The target is an ATP-cone domain-containing protein from Candidatus Staskawiczbacteria.

Target sequence: MANFVVKKDGTKSTFDIEKMKAGIKAAATEAELSDGEADNIAEEVSNLVTTSIEDQEEVTSSDIREKILSELDISYPIVAESWRSHEESKG

Starting nanobody, numbered sequentially along the chain: QVQLVESGGGSVQPGESLRLSCQASGRISHMNAMAWYRQAPGKQRELVARIARSGSITYGDSAWGRFTISRDNTRNTVYLQMTSLNVEDTAVYYCNGERTGPNELGEEVDYWGRGTQVTVSS

Modelled complex:
Amino acid sequence: MANFVVKKDGTKSTFDIEKMKAGIKAAATEAELSDGEADNIAEEVSNLVTTSIEDQEEVTSSDIREKILSELDISYPIVAESWRSHEESKG
Amino acid sequence: QVQLVESGGGSVQPGESLRLSCQASGRISHMNAMAWYRQAPGKQRELVARIARSGSITYGDSAWGRFTISRDNTRNTVYLQMTSLNVEDTAVYYCNGERTGPNELGEEVDYWGRGTQVTVSS
Repeated sequence: MANFVVKKDGTKSTFDIEKMKAGIKAAATEAELSDGEADNIAEEVSNLVTTSIEDQEEVTSSDIREKILSELDISYPIVAESWRSHEESKG
Repeated sequence: QVQLVESGGGSVQPGESLRLSCQASGRISHMNAMAWYRQAPGKQRELVARIARSGSITYGDSAWGRFTISRDNTRNTVYLQMTSLNVEDTAVYYCNGERTGPNELGEEVDYWGRGTQVTVSS
């Protein structure tokens, strides 16, 4: 299981699957999906991403982001759009 | 970005009531919590009241029993009903919103209003 995430500024933090799920759910909620749908998407996508990185001790935040968006682009494009829209609003 | 705009502040006499409003530019139903804070001159900002998405409410010590926080998700507005005001309630009152942003680390962001002045004087 991945233990650490390396952020863009080079700092490390503990990988927290529940926080990652919350971020995915936030995108689904902003796409105006129901709480049940948002929970299901967050669970599904987080499990796929976690499995894809389980052999690594460290992953970058950029790699996690790309894996999340790869899954969302295929299965839940409106959620991917919401995620990208949020990133653009931050500047 | 969510913007928060407070209104309803003003000058009142001790014992009177005021109702503050906070209008959000985005959906407040997406916030983990909405809150009111205040800062009097020369003091640190302190929590007045917080309402979580679940509806759970926390009041700061100075507000307990006199102030009520509420929200209207359809109007994207949070309210602070203040009663039995006294001179120690004089402060700038700030609206705050906490949310988990769409990001891979689940990081929370805070949004702050510019504040509205409440002045209680005889």

Every structure and effect here is computed rather than measured, and comes from comparing predicted interfaces.

## Arg99 to Lys

Arg99, in the nanobody's CDR3 loop, rests against Glu30 on a target helix and forms a salt bridge with it. What is replacing it with Lys likely to do to binding?

Likely diminish it. The variant has no reliable modelled pose, and the starting design stays the parent sequence. Lys keeps the charge, so Arg's longer reach and broad guanidinium group may matter too.

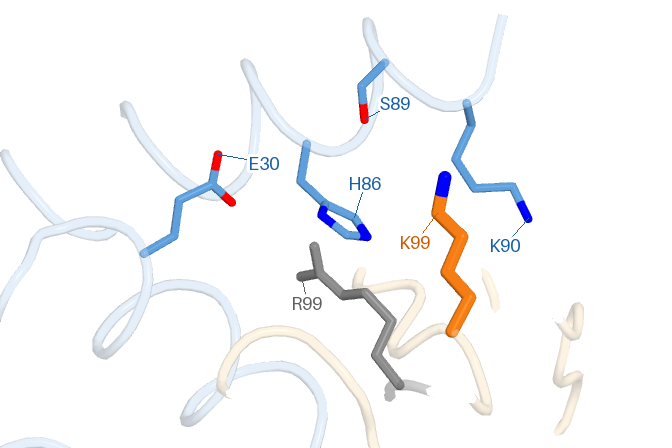
Arg99 to Lys, with the old side chain gray, the new one orange, and the target's Glu30, His86, Ser89 and Lys90 blue. Only one of the repeated predictions is pictured each time, with dashes for its possible hydrogen bonds; some don't hold up in repeat predictions, and the text doesn't count them.

## Arg99 to Pro

Take the same salt-bridging residue. How does Arg99 to Pro look for binding?

Very poor: predicted binding deteriorates sharply, and no dependable pose emerges. Pro cannot pair with the target's Glu30, and its ring may also distort CDR3. Arg stays.

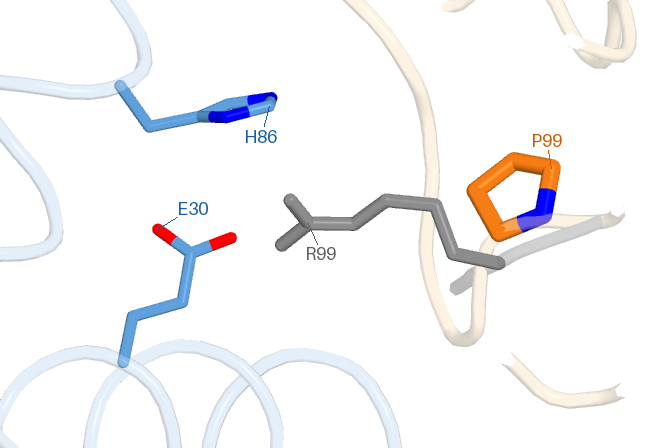
Arg99 to Pro, overlaid on the parent's pose, with target Glu30 and His86.

## Asn103 to Phe

Further along CDR3, Asn103 only grazes the target's Gly23 and Trp83. Would you class Asn103 to Phe as enhancing, reducing or neutral for affinity?

Strongly affinity-reducing, by prediction. The complex becomes too uncertain to read contacts from. A lightly touching residue need not have free space around it, and the ring may simply not fit.

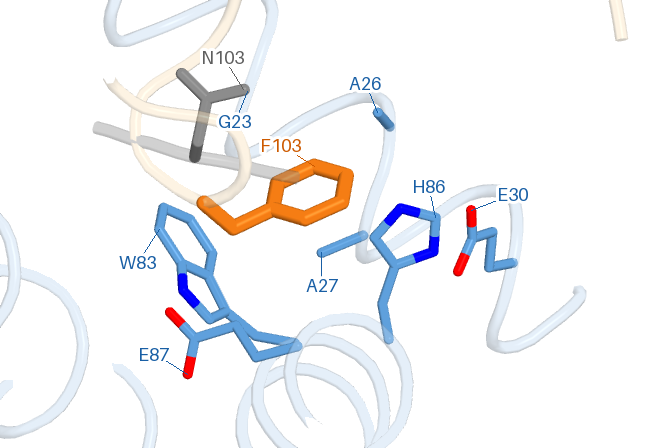
Asn103 to Phe, with target residues including Gly23, Trp83 and His86.

## Pro102 to Leu

Pro102 of CDR3 nestles against the target's Ala26, Ala27, Glu30, Trp83 and His86, all in helices. Assume Leu is introduced here. Is binding predicted to drop?

Yes, steeply, and the nanobody has no convincing placement. Both residues are nonpolar, but Pro is compact and restrains the backbone, which probably helps it fit among these helices. The parent sequence keeps Pro.

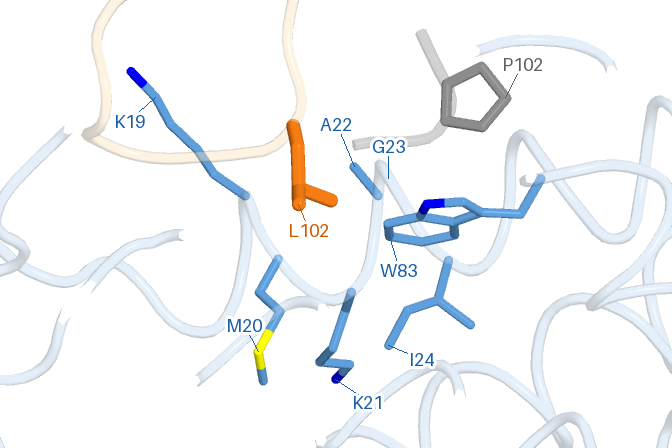
Pro102 to Leu, overlaid on the parent's pose, with target Lys19 through Ile24 and Trp83.

## Glu104 to Ser

Glu104, also in CDR3, lies against the target's Ser61, Ile64, Arg65 and Trp83. What is Glu104 to Ser likely to do to binding?

Likely weaken it, and the pose becomes uncertain. Ser is probably too short to span this patch, and it gives up a negative charge near the target's Arg65.

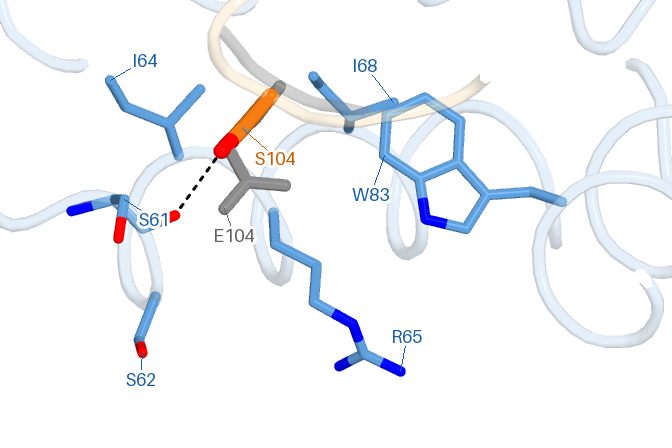
Glu104 to Ser, with target residues including Ser61, Ile64, Arg65 and Trp83.

## Glu104 to Leu

Among Glu104's target neighbours, Ile64 and Trp83 are hydrophobic, while Ser61 and Arg65 are polar. How does Glu104 to Leu look?

Very poor, with much weaker predicted binding and no trustworthy pose. Leu restores bulk that Ser lacked, yet bulk is evidently not enough. The patch may need an unbranched chain with a polar or charged tip, so Glu remains.

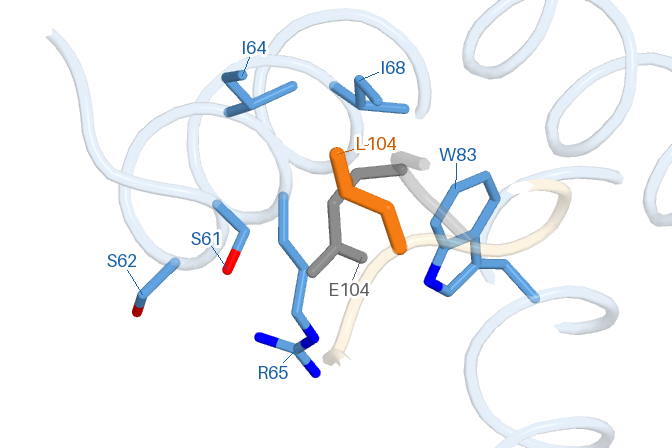
Glu104 to Leu, with target residues including Ser61, Ile64, Arg65 and Trp83.

## Asn103 to Tyr

Return to Asn103 and its faint contact with the target's Gly23 and Trp83. Is Asn103 to Tyr enhancing, reducing or neutral for affinity?

The prediction is a large reduction, again without a settled pose. Adding a hydroxyl does not rescue the ring, which suggests that size is the difficulty for both Phe and Tyr.

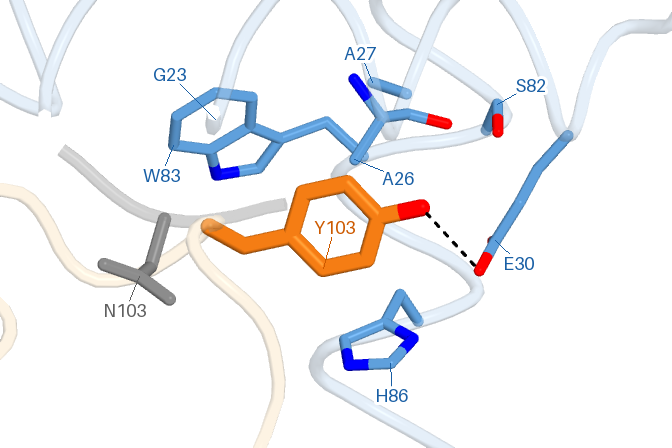
Asn103 to Tyr, with target residues including Gly23, Trp83 and His86.

## Arg27 to Tyr

Over in CDR1, Arg27 makes a salt bridge to Glu32, in a loop of the target. Assume it becomes Tyr. Is binding predicted to drop?

Yes, it is, and the binding arrangement is left in doubt. Neutral Tyr cannot reproduce the charge pair, which is the likely cost. The parent sequence is still the starting design.

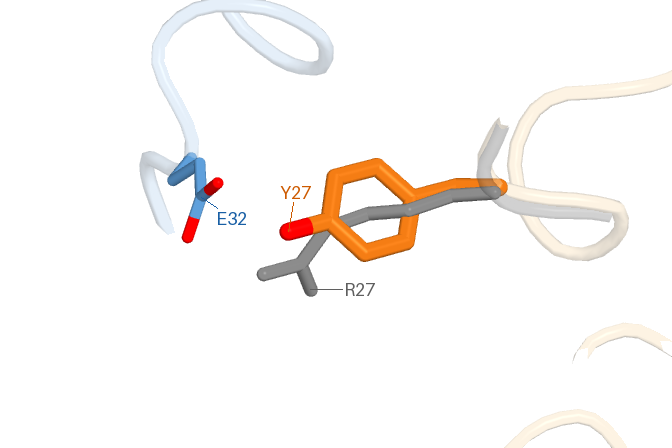
Arg27 to Tyr, overlaid on the parent's pose, with target Glu32.

## His30 to Phe

The nanobody's His30, also in CDR1, leans on the target's Thr29. What is His30 to Phe likely to do to binding?

Likely enhance it. The new ring settles against the target's Glu30 instead. A larger, less polar ring may cover the carbon portion of that side chain better. Phe30 joins the parent sequence.

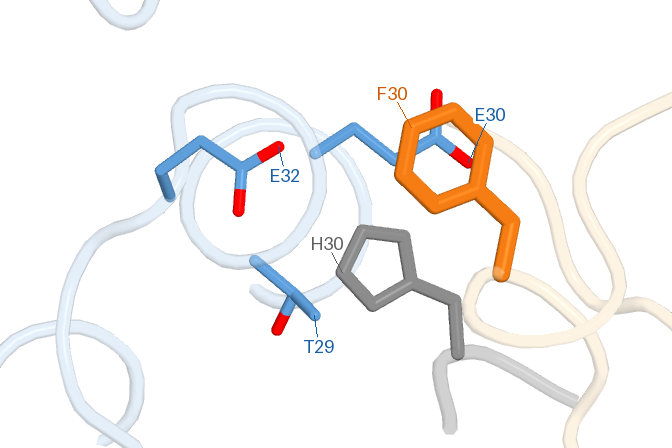
His30 to Phe, with target Thr29, Glu30 and Glu32.

## Phe30 to Pro

The nanobody's Phe30 now sits against the target's Glu30. How does Phe30 to Pro look for binding?

Very poor: predicted binding falls a long way, with no reliable pose. Pro lacks the reach of an aromatic side chain and may bend CDR1 unfavourably. Phe is retained.

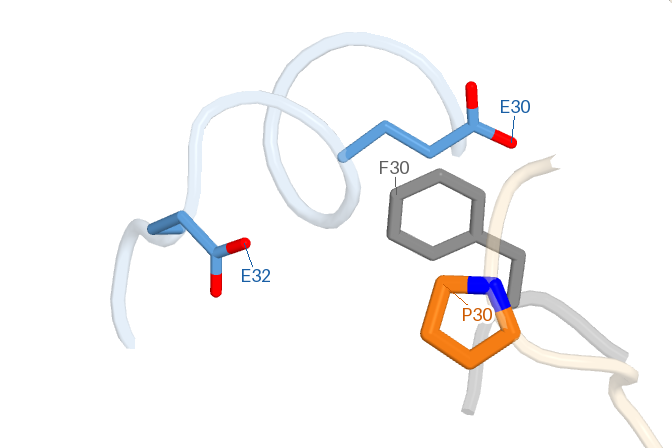
Phe30 to Pro, overlaid on the parent's pose, with target Glu30 and Glu32.

## Glu104 to Tyr

Glu104 still contacts the target's Ser61, Ile64, Arg65 and Trp83. Would Glu104 to Tyr be enhancing, reducing or neutral for affinity?

Heavily reducing, as modelled, and the complex is poorly defined. Tyr has a polar tip but is wide, rigid and uncharged. With Ser and Leu also losing ground, Glu's combination of slender length and negative charge seems to be what suits this patch.

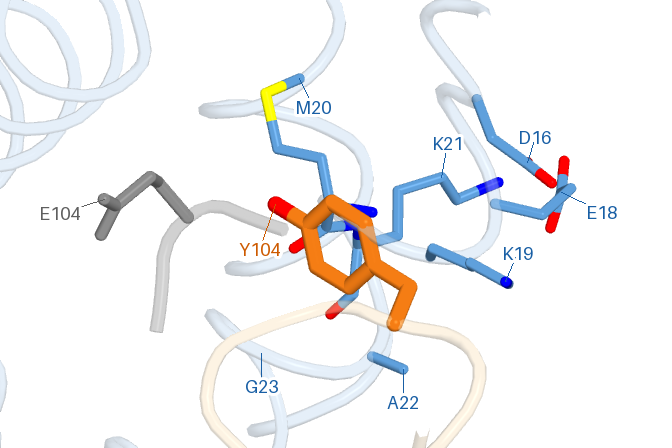
Glu104 to Tyr, overlaid on the parent's pose, with target residues including Lys19, Met20 and Gly23.

## Asn103 to Thr

In the current parent sequence, Asn103 brushes the target's Met20, Gly23 and Trp83. Assume Thr takes its place. Is binding predicted to drop?

No, it is predicted to rise. Thr103 keeps those light contacts and adds one with the target's His86. Nearby, the nanobody's Thr100 gains packing against target Ala26, while Pro102 loses its packing with target Trp83 and Leu105 with target Ser61.

These mixed changes give no clear explanation, though a small, branched residue may let CDR3 settle where the aromatic rings could not. Thr103 is carried forward.

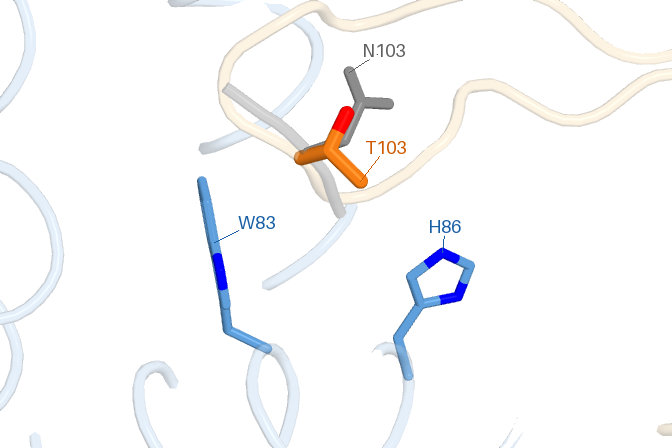
Asn103 to Thr, with target Trp83 and His86.

## Gly101 to Leu

Gly101 in CDR3 has only glancing contact with the target's Gly23 and Ala26. What is Gly101 to Leu likely to do to binding?

Likely enhance it greatly. Yet Leu101 adds just a light touch on the target's His86, and the nanobody's Arg99 loses a hydrogen bond to that same residue. The contacts do not account for so large a gain. Leu may shield the edge of the interface while steadying a loop that Gly left flexible. It enters the parent sequence alongside Phe30 and Thr103.

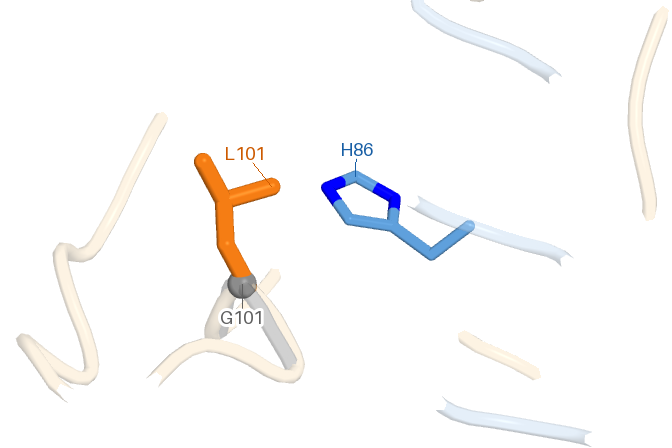
Gly101 to Leu, with target His86.

## Arg99 to Glu

Arg99 still holds its salt bridge with the target's Glu30. How does Arg99 to Glu look for binding?

Very poor; computed binding deteriorates severely. Glu99 sits close to the target's Glu30, so attraction presumably turns into repulsion. Other contacts shift too: the nanobody's Phe30 picks up target Thr29, and its Arg53 forms a salt bridge with target Asp35 while approaching the like-charged target Lys25. The new bridge does not make up the loss, and Arg99 stays.

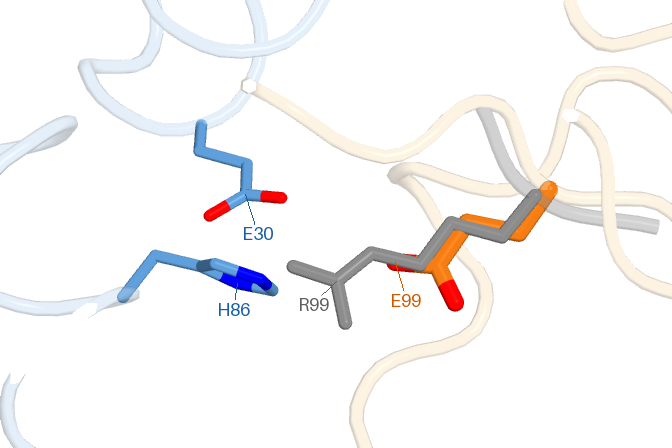
Arg99 to Glu, with target Glu30 and His86.

## Phe30 to Gly

Consider again the nanobody's Phe30, lying against the target's Glu30. Is Phe30 to Gly enhancing, reducing or neutral for affinity?

Strongly reducing, in the prediction. Gly30 makes only slight contact with the target's Thr29 and Glu30. The nanobody's Arg53 now packs against target Thr29 and pairs with target Asp35, again coming near target Lys25. The missing ring is the likely problem, which fits the loss with Pro, and Phe keeps its place.

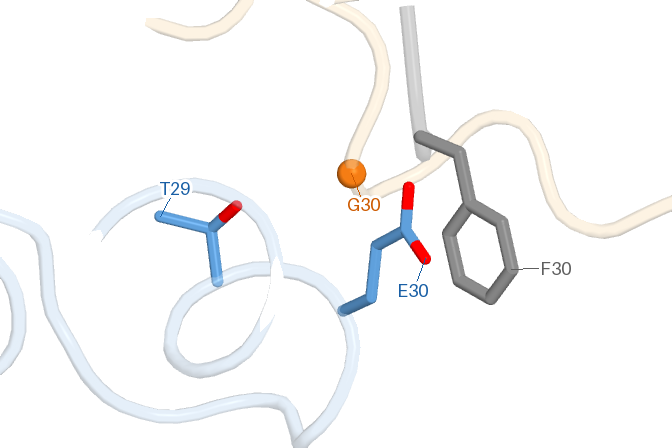
Phe30 to Gly, with target Thr29 and Glu30.

## Leu105 to Phe

Leu105 of CDR3 rests on Val5 and Lys7, in a strand of the target. Assume it becomes Phe. Is binding predicted to drop?

No, it is predicted to stay about level. Phe105 keeps both contacts and reaches the target's Ser61, while the nanobody's Glu104 loses its packing against target Arg65. The gain and loss may cancel, and either hydrophobic side chain seems able to cover the strand. The parent sequence keeps Leu.

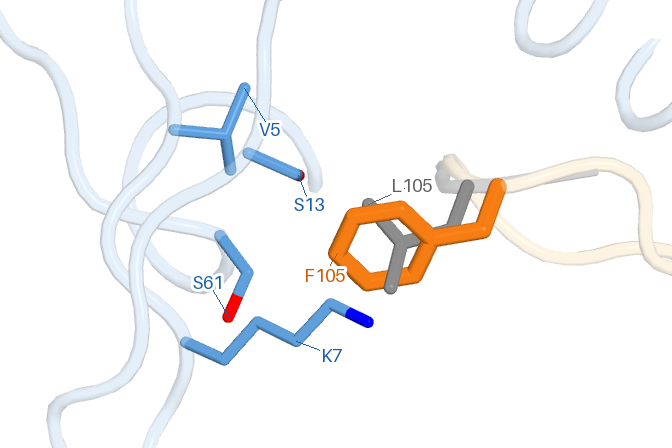
Leu105 to Phe, with target Val5, Lys7, Ser13 and Ser61.

## Gly106 to Glu

Gly106, next along CDR3, skims the target's Lys19 and Gly23. What is Gly106 to Glu likely to do to binding?

Likely diminish it greatly, leaving no credible pose. An acid could in principle pair with the target's Lys19, but there may be no room for a side chain, or the loop may need a backbone shape that Gly adopts most easily. Gly remains.

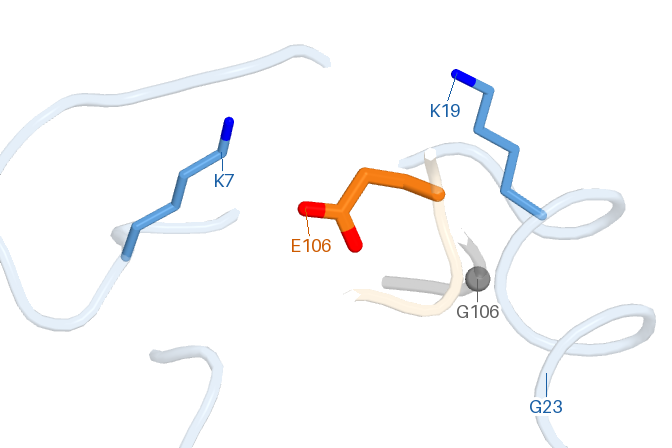
Gly106 to Glu, overlaid on the parent's pose, with target Lys7, Lys19 and Gly23.

## Leu101 to Asn

The nanobody's Leu101 lightly touches the target's Gly23, Ala26 and His86. How does Leu101 to Asn look for binding?

Very poor: the predicted loss is large and the pose is uncertain. Asn is similar in size but polar, so Leu's advantage over both Asn and Gly probably involves its hydrophobic surface. Leu stays.

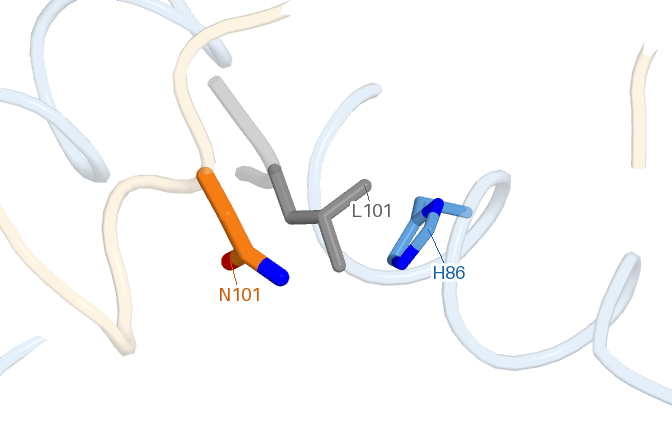
Leu101 to Asn, overlaid on the parent's pose, with target His86.

## Pro102 to Leu, beside Leu101 and Thr103

Both of Pro102's neighbours have changed since the earlier step at this position, and it now contacts the target's Ala26, Ala27, Glu30 and His86. In this setting, is Pro102 to Leu enhancing, reducing or neutral for affinity?

Once more, the prediction is strongly reducing. This time there is a pose, and Leu102 lies against the very same target residues, so the contacts do not explain the drop. Pro's rigidity and compact shape remain the likeliest reasons, and the replacement is not kept.

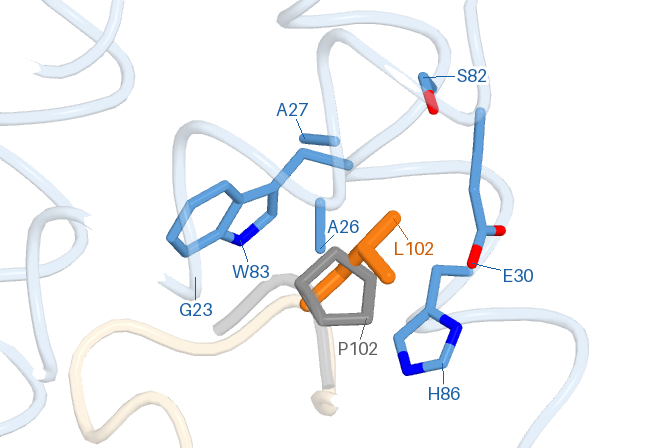
Pro102 to Leu, with target residues including Ala26, Ala27, Glu30 and His86.

## What the target wants

The best design carries His30 to Phe, Gly101 to Leu and Asn103 to Thr. It is predicted to bind far better than the starting nanobody, and its interface is modelled with confidence.

Final sequence: QVQLVESGGGSVQPGESLRLSCQASGRISFMNAMAWYRQAPGKQRELVARIARSGSITYGDSAWGRFTISRDNTRNTVYLQMTSLNVEDTAVYYCNGERTLPTELGEEVDYWGRGTQVTVSS

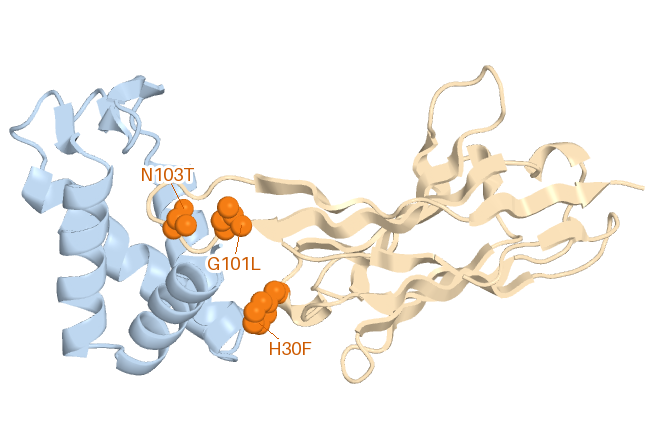
The final complex, with the target pale blue, the nanobody pale orange, and the side chains that differ from the start as orange spheres.

The predictions favour arginines facing the target's acidic residues, with Arg99 at Glu30 and Arg27 at Glu32. At position 99 even Lys falls short. In CDR1, they favour an aromatic ring at position 30, with Phe ahead of His.

CDR3 carries most of the interface. Its Thr100 lies on the target's Ala22 and Ala26, though no step tests it. The favoured residues that follow are hydrophobic Leu at 101, rigid Pro at 102 against the helices, and small Thr at 103. Position 104 prefers long, acidic Glu beside the target's Arg65 and Trp83. Position 105 accepts Leu or Phe over the target's Val5 and Lys7, and 106 does better as Gly.

The predictions argue against removing or reversing the arginines' charge, and against Pro or Gly at nanobody position 30. They also disfavour Asn at 101, Leu at 102, aromatic rings at 103, each uncharged residue tried at 104, and Glu at 106. Lightly touching positions deserve particular care, since they give both the largest predicted gain and several of the steep losses.